User: The target is a cupin from Alcaligenaceae: MTIQKFAQLEVPGLLGEKEVHPGSLGDVKAETRSLDVTIANRPGCETGFWECTPGSFPRTIKSGEIMHILAGAGSFQPEDGDKVNFAAGDTLFFPADTRGLWEIRETVRKLYVMV

The starting nanobody, numbered sequentially, is: QVQLQESGGGLVQPGGSLTLSCAASGYTPNFDIAGWFRQAPGKENEGVAAIFRYSGFRTYADSVKGRFTISRDNAKDTVYLRMNSLKPEDTAIYYCASWDDRRDGSSYYIYWGQGTQVTVSS

The two are predicted to dock like this:
């Protein structure tokens, strides 16, 4: 088993091919790239890095998720409750079955852990 | 296998109204999000509106807010787009889709309809 290290300057070069987020609203297409990280002996642990360019899209966070914002800025408008603004350095803890609207204003990179 | 079929498109004058329907046939998986997309001539496709199955929460592109209403009849497996105050800029092929976003920014399964033409001109 090997400790995996990801220097943040290297992460953009390790991300997969870009995709348009299927729920992108309007003529601004949010484009995503991700890198899934496999932790040995923990096959159920879904974690990795994600980048998203500016845009808006609906999202269901089914299993719950921890997100640490490494770069960028945006907001999440939950279906019930106040808008949550975030920027680099923030950490977001989403309960399971959270639904709402992402609004990415500056390209976001995050570490995510699905829980 | 699920299939999505749009209907209700046509030719309408500026300021007019249309209602699009998207009927699912076959087995309908438990997808949380349904939406409408459009592709105008010479442009890339764009998301118009989306609705959450469980909550009914609705979201819209800025260009259509206040003019378009998405709705859903779960008993009929049908999603609607009521379009009012239509403008020439709304001319496009309109597609419905249904998906489940199981990962950050990635859809696990996406089902697309075949499209219906909406033309807004005098």
């Amino acid at each position: 088993m090997t400790i995996q290290k990801f220097a943040q300057l290297e992460v953009p070069g390790l991300l997969g091919e870009k995709e348009v987020h299927p729920g992108s609203l309007g003529d601004v297409k949010a484009e995503t790239r991700s890198l899934d990280v496999t932790i040995a002996n923990r096959p159920g642990c879904e974690t990795g890095f994600w980048e998203c360019t500016p845009g808006s899209f609906p999202r269901t966070i089914k299993s719950g998720e921890i997100m640490h914002i490494l770069a960028g800025a945006g907001s999440f408008q939950p279906e019930d409750g106040d808008k949550v603004n975030f920027a680099a350095g923030d950490t977001l803890f989403f309960p399971a079955d959270t639904r709402g609207l992402w609004e990415i204003r500056e390209t976001v990179r995050k570490l995510y852990v699905m829980v | 296998q699920v299939q999505l079929q749009e209907s209700g498109g046509g030719l309408v004058q500026p300021g007019g109204s249309l209602t699009l329907s998207c009927a699912a046939s076959g087995y309908t998986p438990n997808f949380d999000i349904a939406g409408w997309f459009r592709q105008a001539p010479g442009k890339e496709n764009e998301g118009v509106a989306a609705i959450f199955r469980y909550s009914g929460f609705r979201t819209y592109a800025d260009s259509v807010k206040g003019r378009f209403t998405i709705s859903r009849d779960n008993a009929k497996d049908t999603v609607y787009l009521r379009m009012n105050s239509l403008k020439p800029e709304d001319t496009a092929i309109y597609y419905c889709a249904s998906w489940d976003d199981r990962r950050d920014g990635s859809s696990y399964y996406i089902y697309w309809g075949q499209g219906t033409q909406v033309t807004v001109s005098s």

Reply: All structures and binding effects here are computed, not measured.

User: What does Ser106→Arg in the binder's CDR3 do?

Reply: It is predicted to strengthen binding. Serine only grazes target Glu19, whereas arginine forms a salt bridge with target Asp36, lies against Trp50 and Tyr112, and hydrogen-bonds to that tyrosine. Its length and charge probably suit this acidic, aromatic patch. This candidate becomes the current lead.

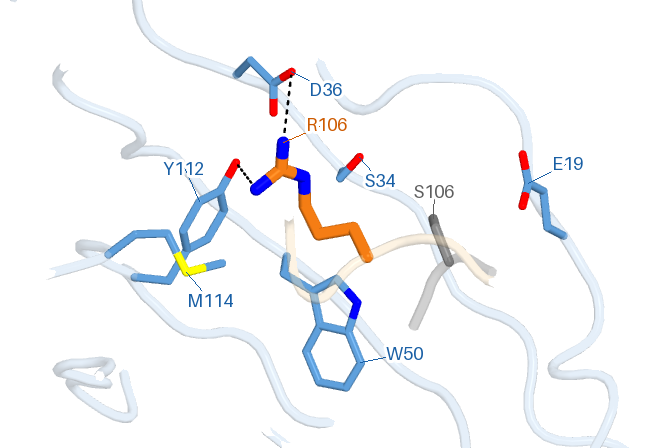
Ser106→Arg near target Asp36, Trp50 and Tyr112, with the old side chain gray, the new one orange and target residues blue. These views use one predicted model apiece and draw its polar contacts as dashes; the description keeps to bonds found in a majority of the models.

User: What about Thr59→Phe in CDR2 with Asp104→Asn in CDR3?

Reply: Predicted binding is about the same, so the current lead stays. Phenylalanine keeps threonine's contact with target Leu101 and trades Leu25 for Pro58 and Gly100. Binder residue 104 only skims the target in either form.

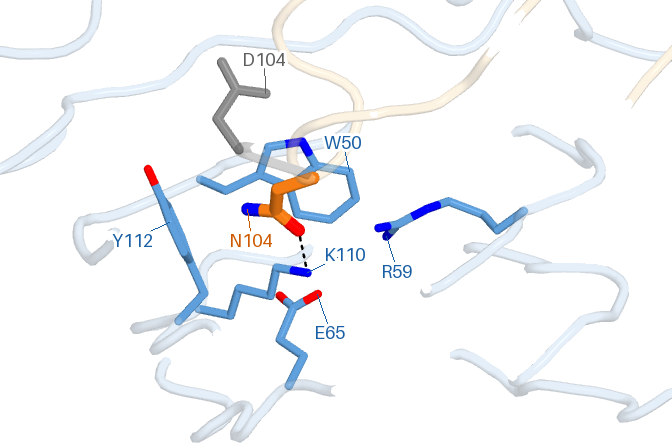
Asp104→Asn near target Arg59 and Glu65, with the old binder overlaid on the new pose.

User: And Asp101→Asn with Arg106→Trp, both in CDR3?

Reply: This candidate comes out behind in the prediction. Asparagine loses aspartate's salt bridge to target Arg59 and hydrogen bonds to Thr60 and Lys62. Tryptophan still meets target Trp50 and Tyr112 but cannot form the salt bridge to Asp36. Either lost charge could matter.

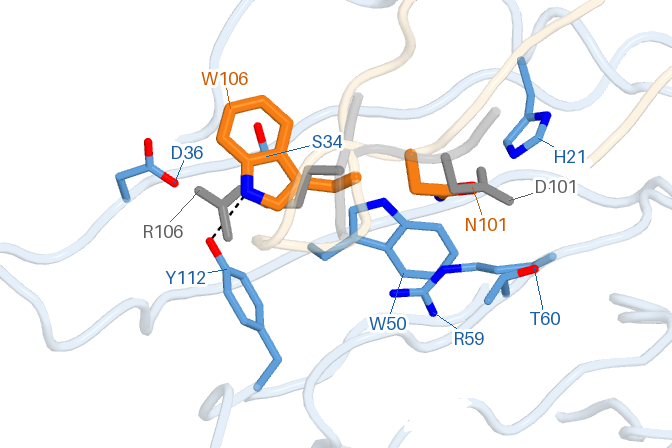
Arg106→Trp and Asp101→Asn near target Asp36, Trp50 and Arg59.

User: Does Ser107→Leu in CDR3 change anything?

Reply: The prediction hardly moves, and serine stays. Neither side chain touches the target consistently, so the added hydrophobic surface apparently finds no partner.

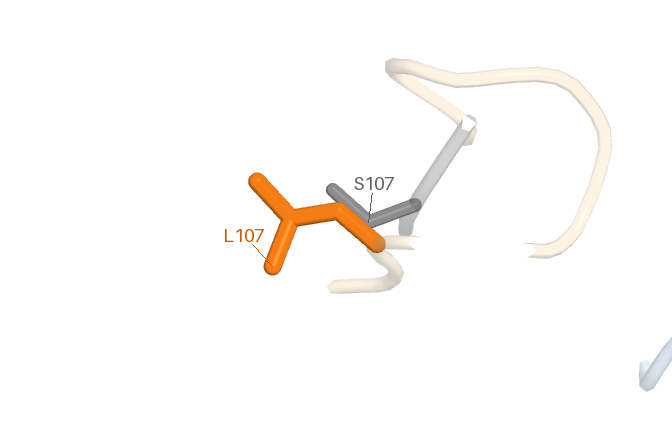
Ser107→Leu, with no target residue close enough to draw.

User: How about Phe52→Ser and Phe57→Val in CDR2, with Trp99→Val in CDR3?

Reply: They are predicted to weaken binding greatly. In the current lead, Phe52 covers target Pro58, Arg59, Arg99 and Gly100; binder Phe57 meets target Glu79 and Gly100; and binder Trp99 rests on target Gly23. Removing these rings plausibly strips away packing, but the candidate cannot be placed reliably, so its contacts are unknown.

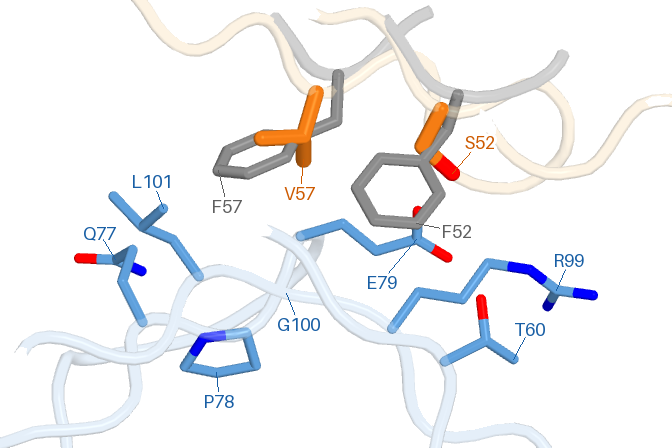
Phe52→Ser and Phe57→Val overlaid on the earlier pose, near target Glu79, Arg99 and Gly100.

User: And Phe52→Thr alone?

Reply: It comes out behind in the prediction. Threonine merely brushes target Thr60 and Arg99, giving up the ring's broad contact. This isolated substitution suggests that a small side chain cannot fill the site.

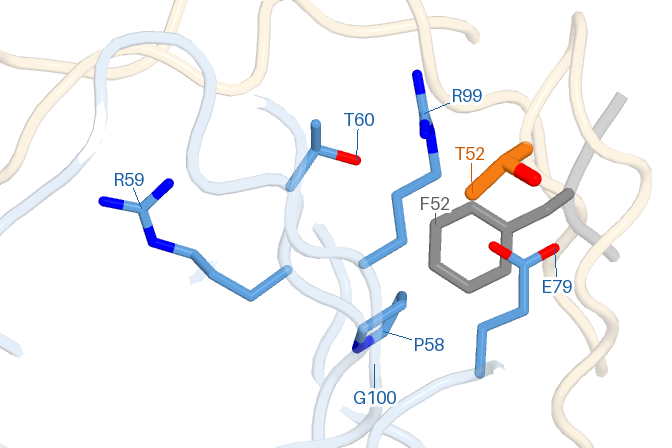
Phe52→Thr near target Pro58, Thr60 and Arg99.

User: What of Phe52→Tyr with Asp104→Asn?

Reply: Weaker binding is predicted. Tyrosine hydrogen-bonds to the target backbone at Arg59 and Thr60 but retains packing only with Pro58. Binder Asn104 gains a hydrogen bond to target Glu65. Since that substitution appeared earlier in a neutral pair, tyrosine is the likelier cause, its polar bonds perhaps failing to repay the lost packing.

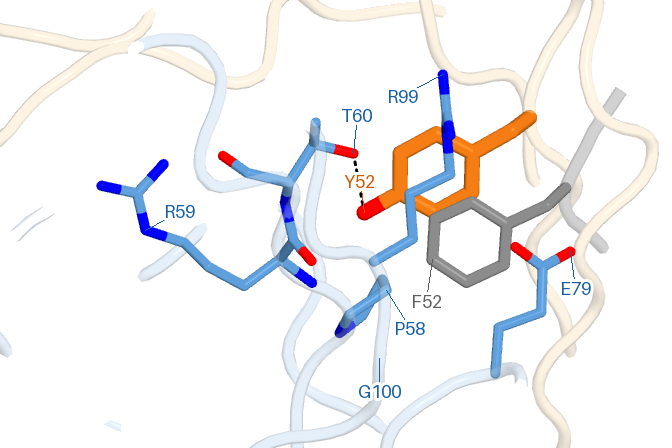
Phe52→Tyr near target Pro58, Arg59 and Thr60.

User: How does Asp32→Trp in CDR1 fare with Trp99→Val?

Reply: It falls far behind in the prediction. Binder Asp32 loses its salt bridge to target Arg99 and hydrogen bond to Thr60, while the incoming tryptophan spreads over target Pro58, Glu79, Arg99 and Gly100. Valine meets target Pro58 instead of Gly23. The whole binder shifts and loses framework contacts with target Pro22 and Ser24, possibly to accommodate the redistributed bulk.

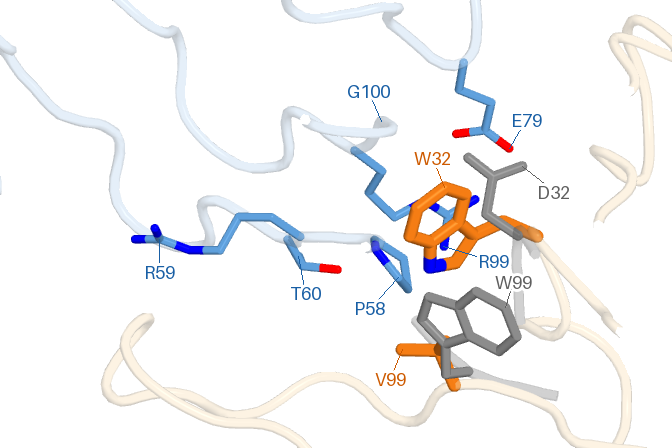
Asp32→Trp and Trp99→Val near target Pro58 and Arg99, with the old binder overlaid on the new pose.

User: What about Phe52→Leu with Asp101→Met and Tyr108→Glu in CDR3?

Reply: Predicted binding weakens sharply. Leucine keeps only target Arg99 among the ring's partners. Methionine touches target Arg59 without a salt bridge, and glutamate abandons tyrosine's contact with target Pro22. These losses cannot be weighed separately.

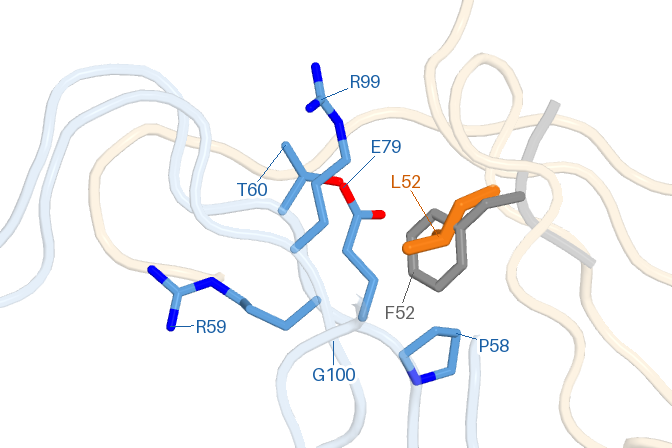
Phe52→Leu near target Pro58 and Arg99.

User: And Asp101→Asn with Tyr108→Trp?

Reply: The pair comes out roughly level in the prediction and is not kept. Asparagine loses the salt bridge to target Arg59 but still bonds to Thr60's backbone. Tryptophan extends the contact with target Pro22 to His21. That may offset the lost charge, or the charge may matter little.

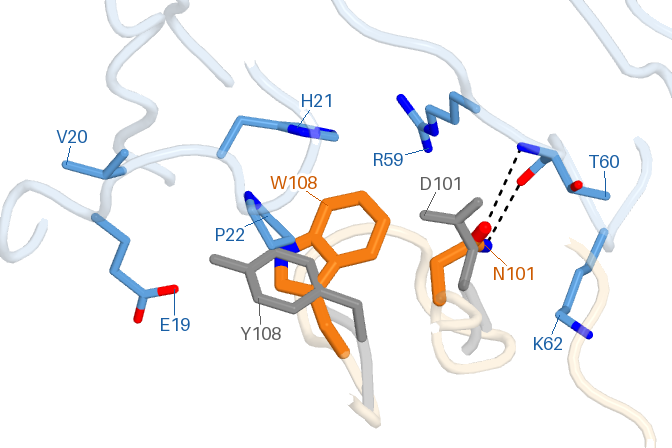
Asp101→Asn and Tyr108→Trp near target His21, Pro22 and Thr60.

User: What do Tyr54→Ile and Phe57→Trp in CDR2 do?

Reply: They come out ahead in the prediction and join Arg106 in the current lead. Isoleucine reaches target Arg99, where tyrosine had no stable contact. Tryptophan retains target Glu79 and Gly100 and adds Gln77 and Leu101. Its larger ring probably covers this surface better, although either substitution may contribute.

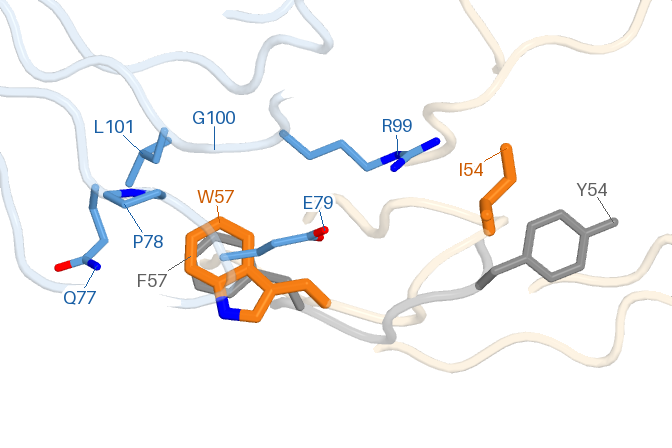
Phe57→Trp and Tyr54→Ile near target Gln77, Arg99 and Leu101.

User: How about Ala50→Leu and Trp57→His, also in CDR2?

Reply: This candidate is predicted to bind much more weakly. Leucine presses against target Leu25 and Pro58, which alanine scarcely reaches, but histidine keeps only target Glu79. Binder Gly47 also loses its backbone bond to target Ser24. Reduced ring coverage, crowding by leucine, or both could be responsible.

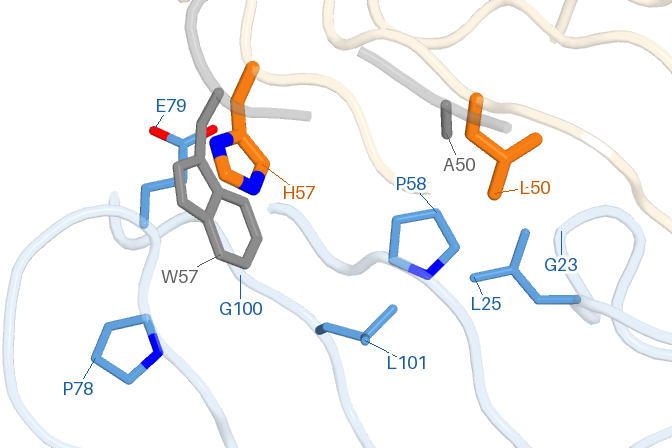
Trp57→His and Ala50→Leu near target Leu25, Pro58 and Glu79.

User: And Asp104→Gly, Gly105→Gln and Tyr108→Pro in CDR3?

Reply: Together they are predicted to strengthen binding, and all enter the current lead. In the preceding lead's model, Asp104 forms salt bridges with target Arg59 and Lys110 but sits near the like-charged Glu65. Glycine instead bonds to target Arg59 through its backbone. Binder residue 105, previously almost out of reach, now lies against target Trp50 and Tyr112 and hydrogen-bonds to Glu65 and Lys110. Proline preserves packing with target His21 and Pro22, though not tyrosine's hydrogen bond. A neutral amide, both donor and acceptor, may suit this mixed-charge patch, but no substitution is isolated.

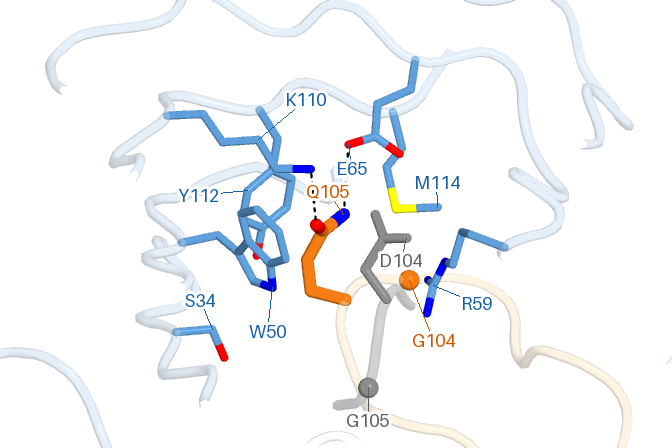
Asp104→Gly and Gly105→Gln near target Trp50, Glu65 and Lys110, with the old binder overlaid on the new pose.

User: What happens with Phe52→Ile and Trp57→Leu?

Reply: The prediction puts them far behind. Isoleucine keeps target Pro58 and Arg99 and adds Thr60, but loses Arg59 and Gly100. Leucine gives up target Gln77 and Leu101. Hydrophobicity alone seems a poor replacement for broad, flat rings.

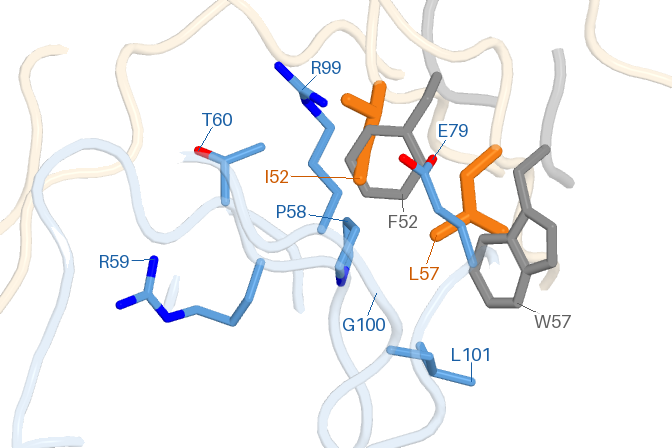
Phe52→Ile and Trp57→Leu near target Pro58, Gly100 and Leu101.

User: What about Asp101→Pro, Arg103→Leu and Ser107→Asp in CDR3?

Reply: They are predicted to weaken binding. Proline forfeits the links to target Arg59 and Thr60. Leucine loses arginine's salt bridge to target Glu46, hydrogen bond to Ser63 and contact with Met114. Aspartate drops serine's hydrogen bond to target Glu19, which may repel it. The loop's polar network probably suffers as a whole.

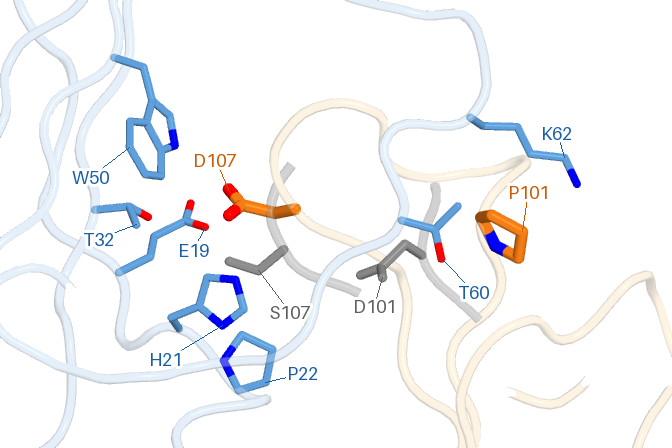
Ser107→Asp and Asp101→Pro near target Glu19 and Thr60.

User: And Thr59→Ser, Asp101→Val and Pro108→Ser?

Reply: This candidate comes out behind in the prediction. Binder Ser59 scarcely reaches target Leu25 and Leu101, where threonine fits closely. Valine touches target Arg59 without aspartate's polar bonds, and binder Ser108 retains just a glancing contact with target Pro22. These losses may add up.

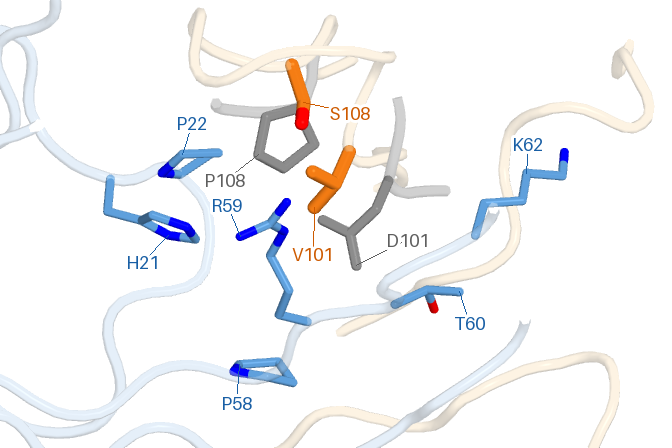
Asp101→Val and Pro108→Ser near target His21, Pro22 and Arg59.

User: How do Phe52→Trp, Thr59→Ile and Ser107→Arg fare?

Reply: Much weaker binding is predicted. Tryptophan keeps most of phenylalanine's packing and hydrogen-bonds to target Arg59 and Thr60. Isoleucine trades target Leu101 for Pro58, and arginine touches target Glu19 without serine's hydrogen bond. Binder Trp57 also loses target Leu101. The extra bulk may disturb neighbours, but the contacts do not clearly explain so large a drop.

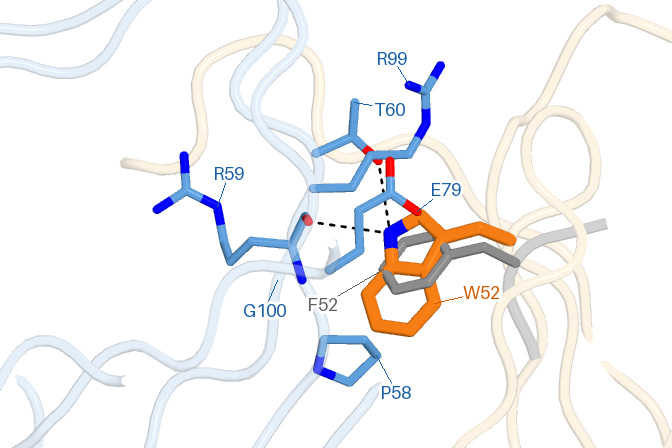
Phe52→Trp near target Pro58, Arg59 and Thr60.

User: Which design is best overall?

Reply: The current lead, far ahead of the start in the prediction, with a confidently modelled interface. It carries Tyr54→Ile, Phe57→Trp, Asp104→Gly, Gly105→Gln, Ser106→Arg and Tyr108→Pro.

Its sequence is: QVQLQESGGGLVQPGGSLTLSCAASGYTPNFDIAGWFRQAPGKENEGVAAIFRISGWRTYADSVKGRFTISRDNAKDTVYLRMNSLKPEDTAIYYCASWDDRRGQRSPYIYWGQGTQVTVSS

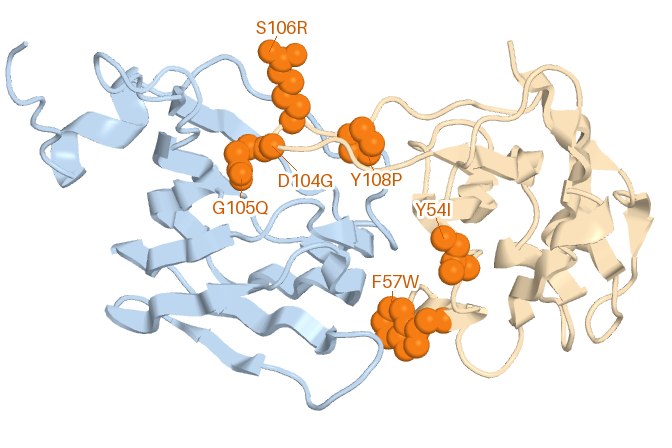
The final complex, with the target pale blue, the binder pale orange and substituted side chains as orange spheres.

User: What does this target want from a binder?

Reply: The predictions favor aromatic packing from CDR2: Phe52 over target Pro58, Arg59, Arg99 and Gly100, and binder Trp57 across target Gln77, Glu79, Gly100 and Leu101. Around this they favor complementary charges, with binder Asp32, Asp101 and Arg103 facing target Arg99, Arg59 and Glu46 respectively, though none is tested alone.

In CDR3, they favor flexible Gly104, a Gln105 amide bridging target Glu65 and Lys110, and a ring at binder position 108 against target Pro22. Binder Arg106 helps when introduced, although in the final model it contacts target Arg59 through its backbone instead of its earlier partners.

The predictions argue against replacing binder Phe52, since every candidate doing so falls behind. With less certainty, they also discourage shrinking binder residues 57 or 99, adding bulk at 32 or 50, and putting nonpolar side chains at 101.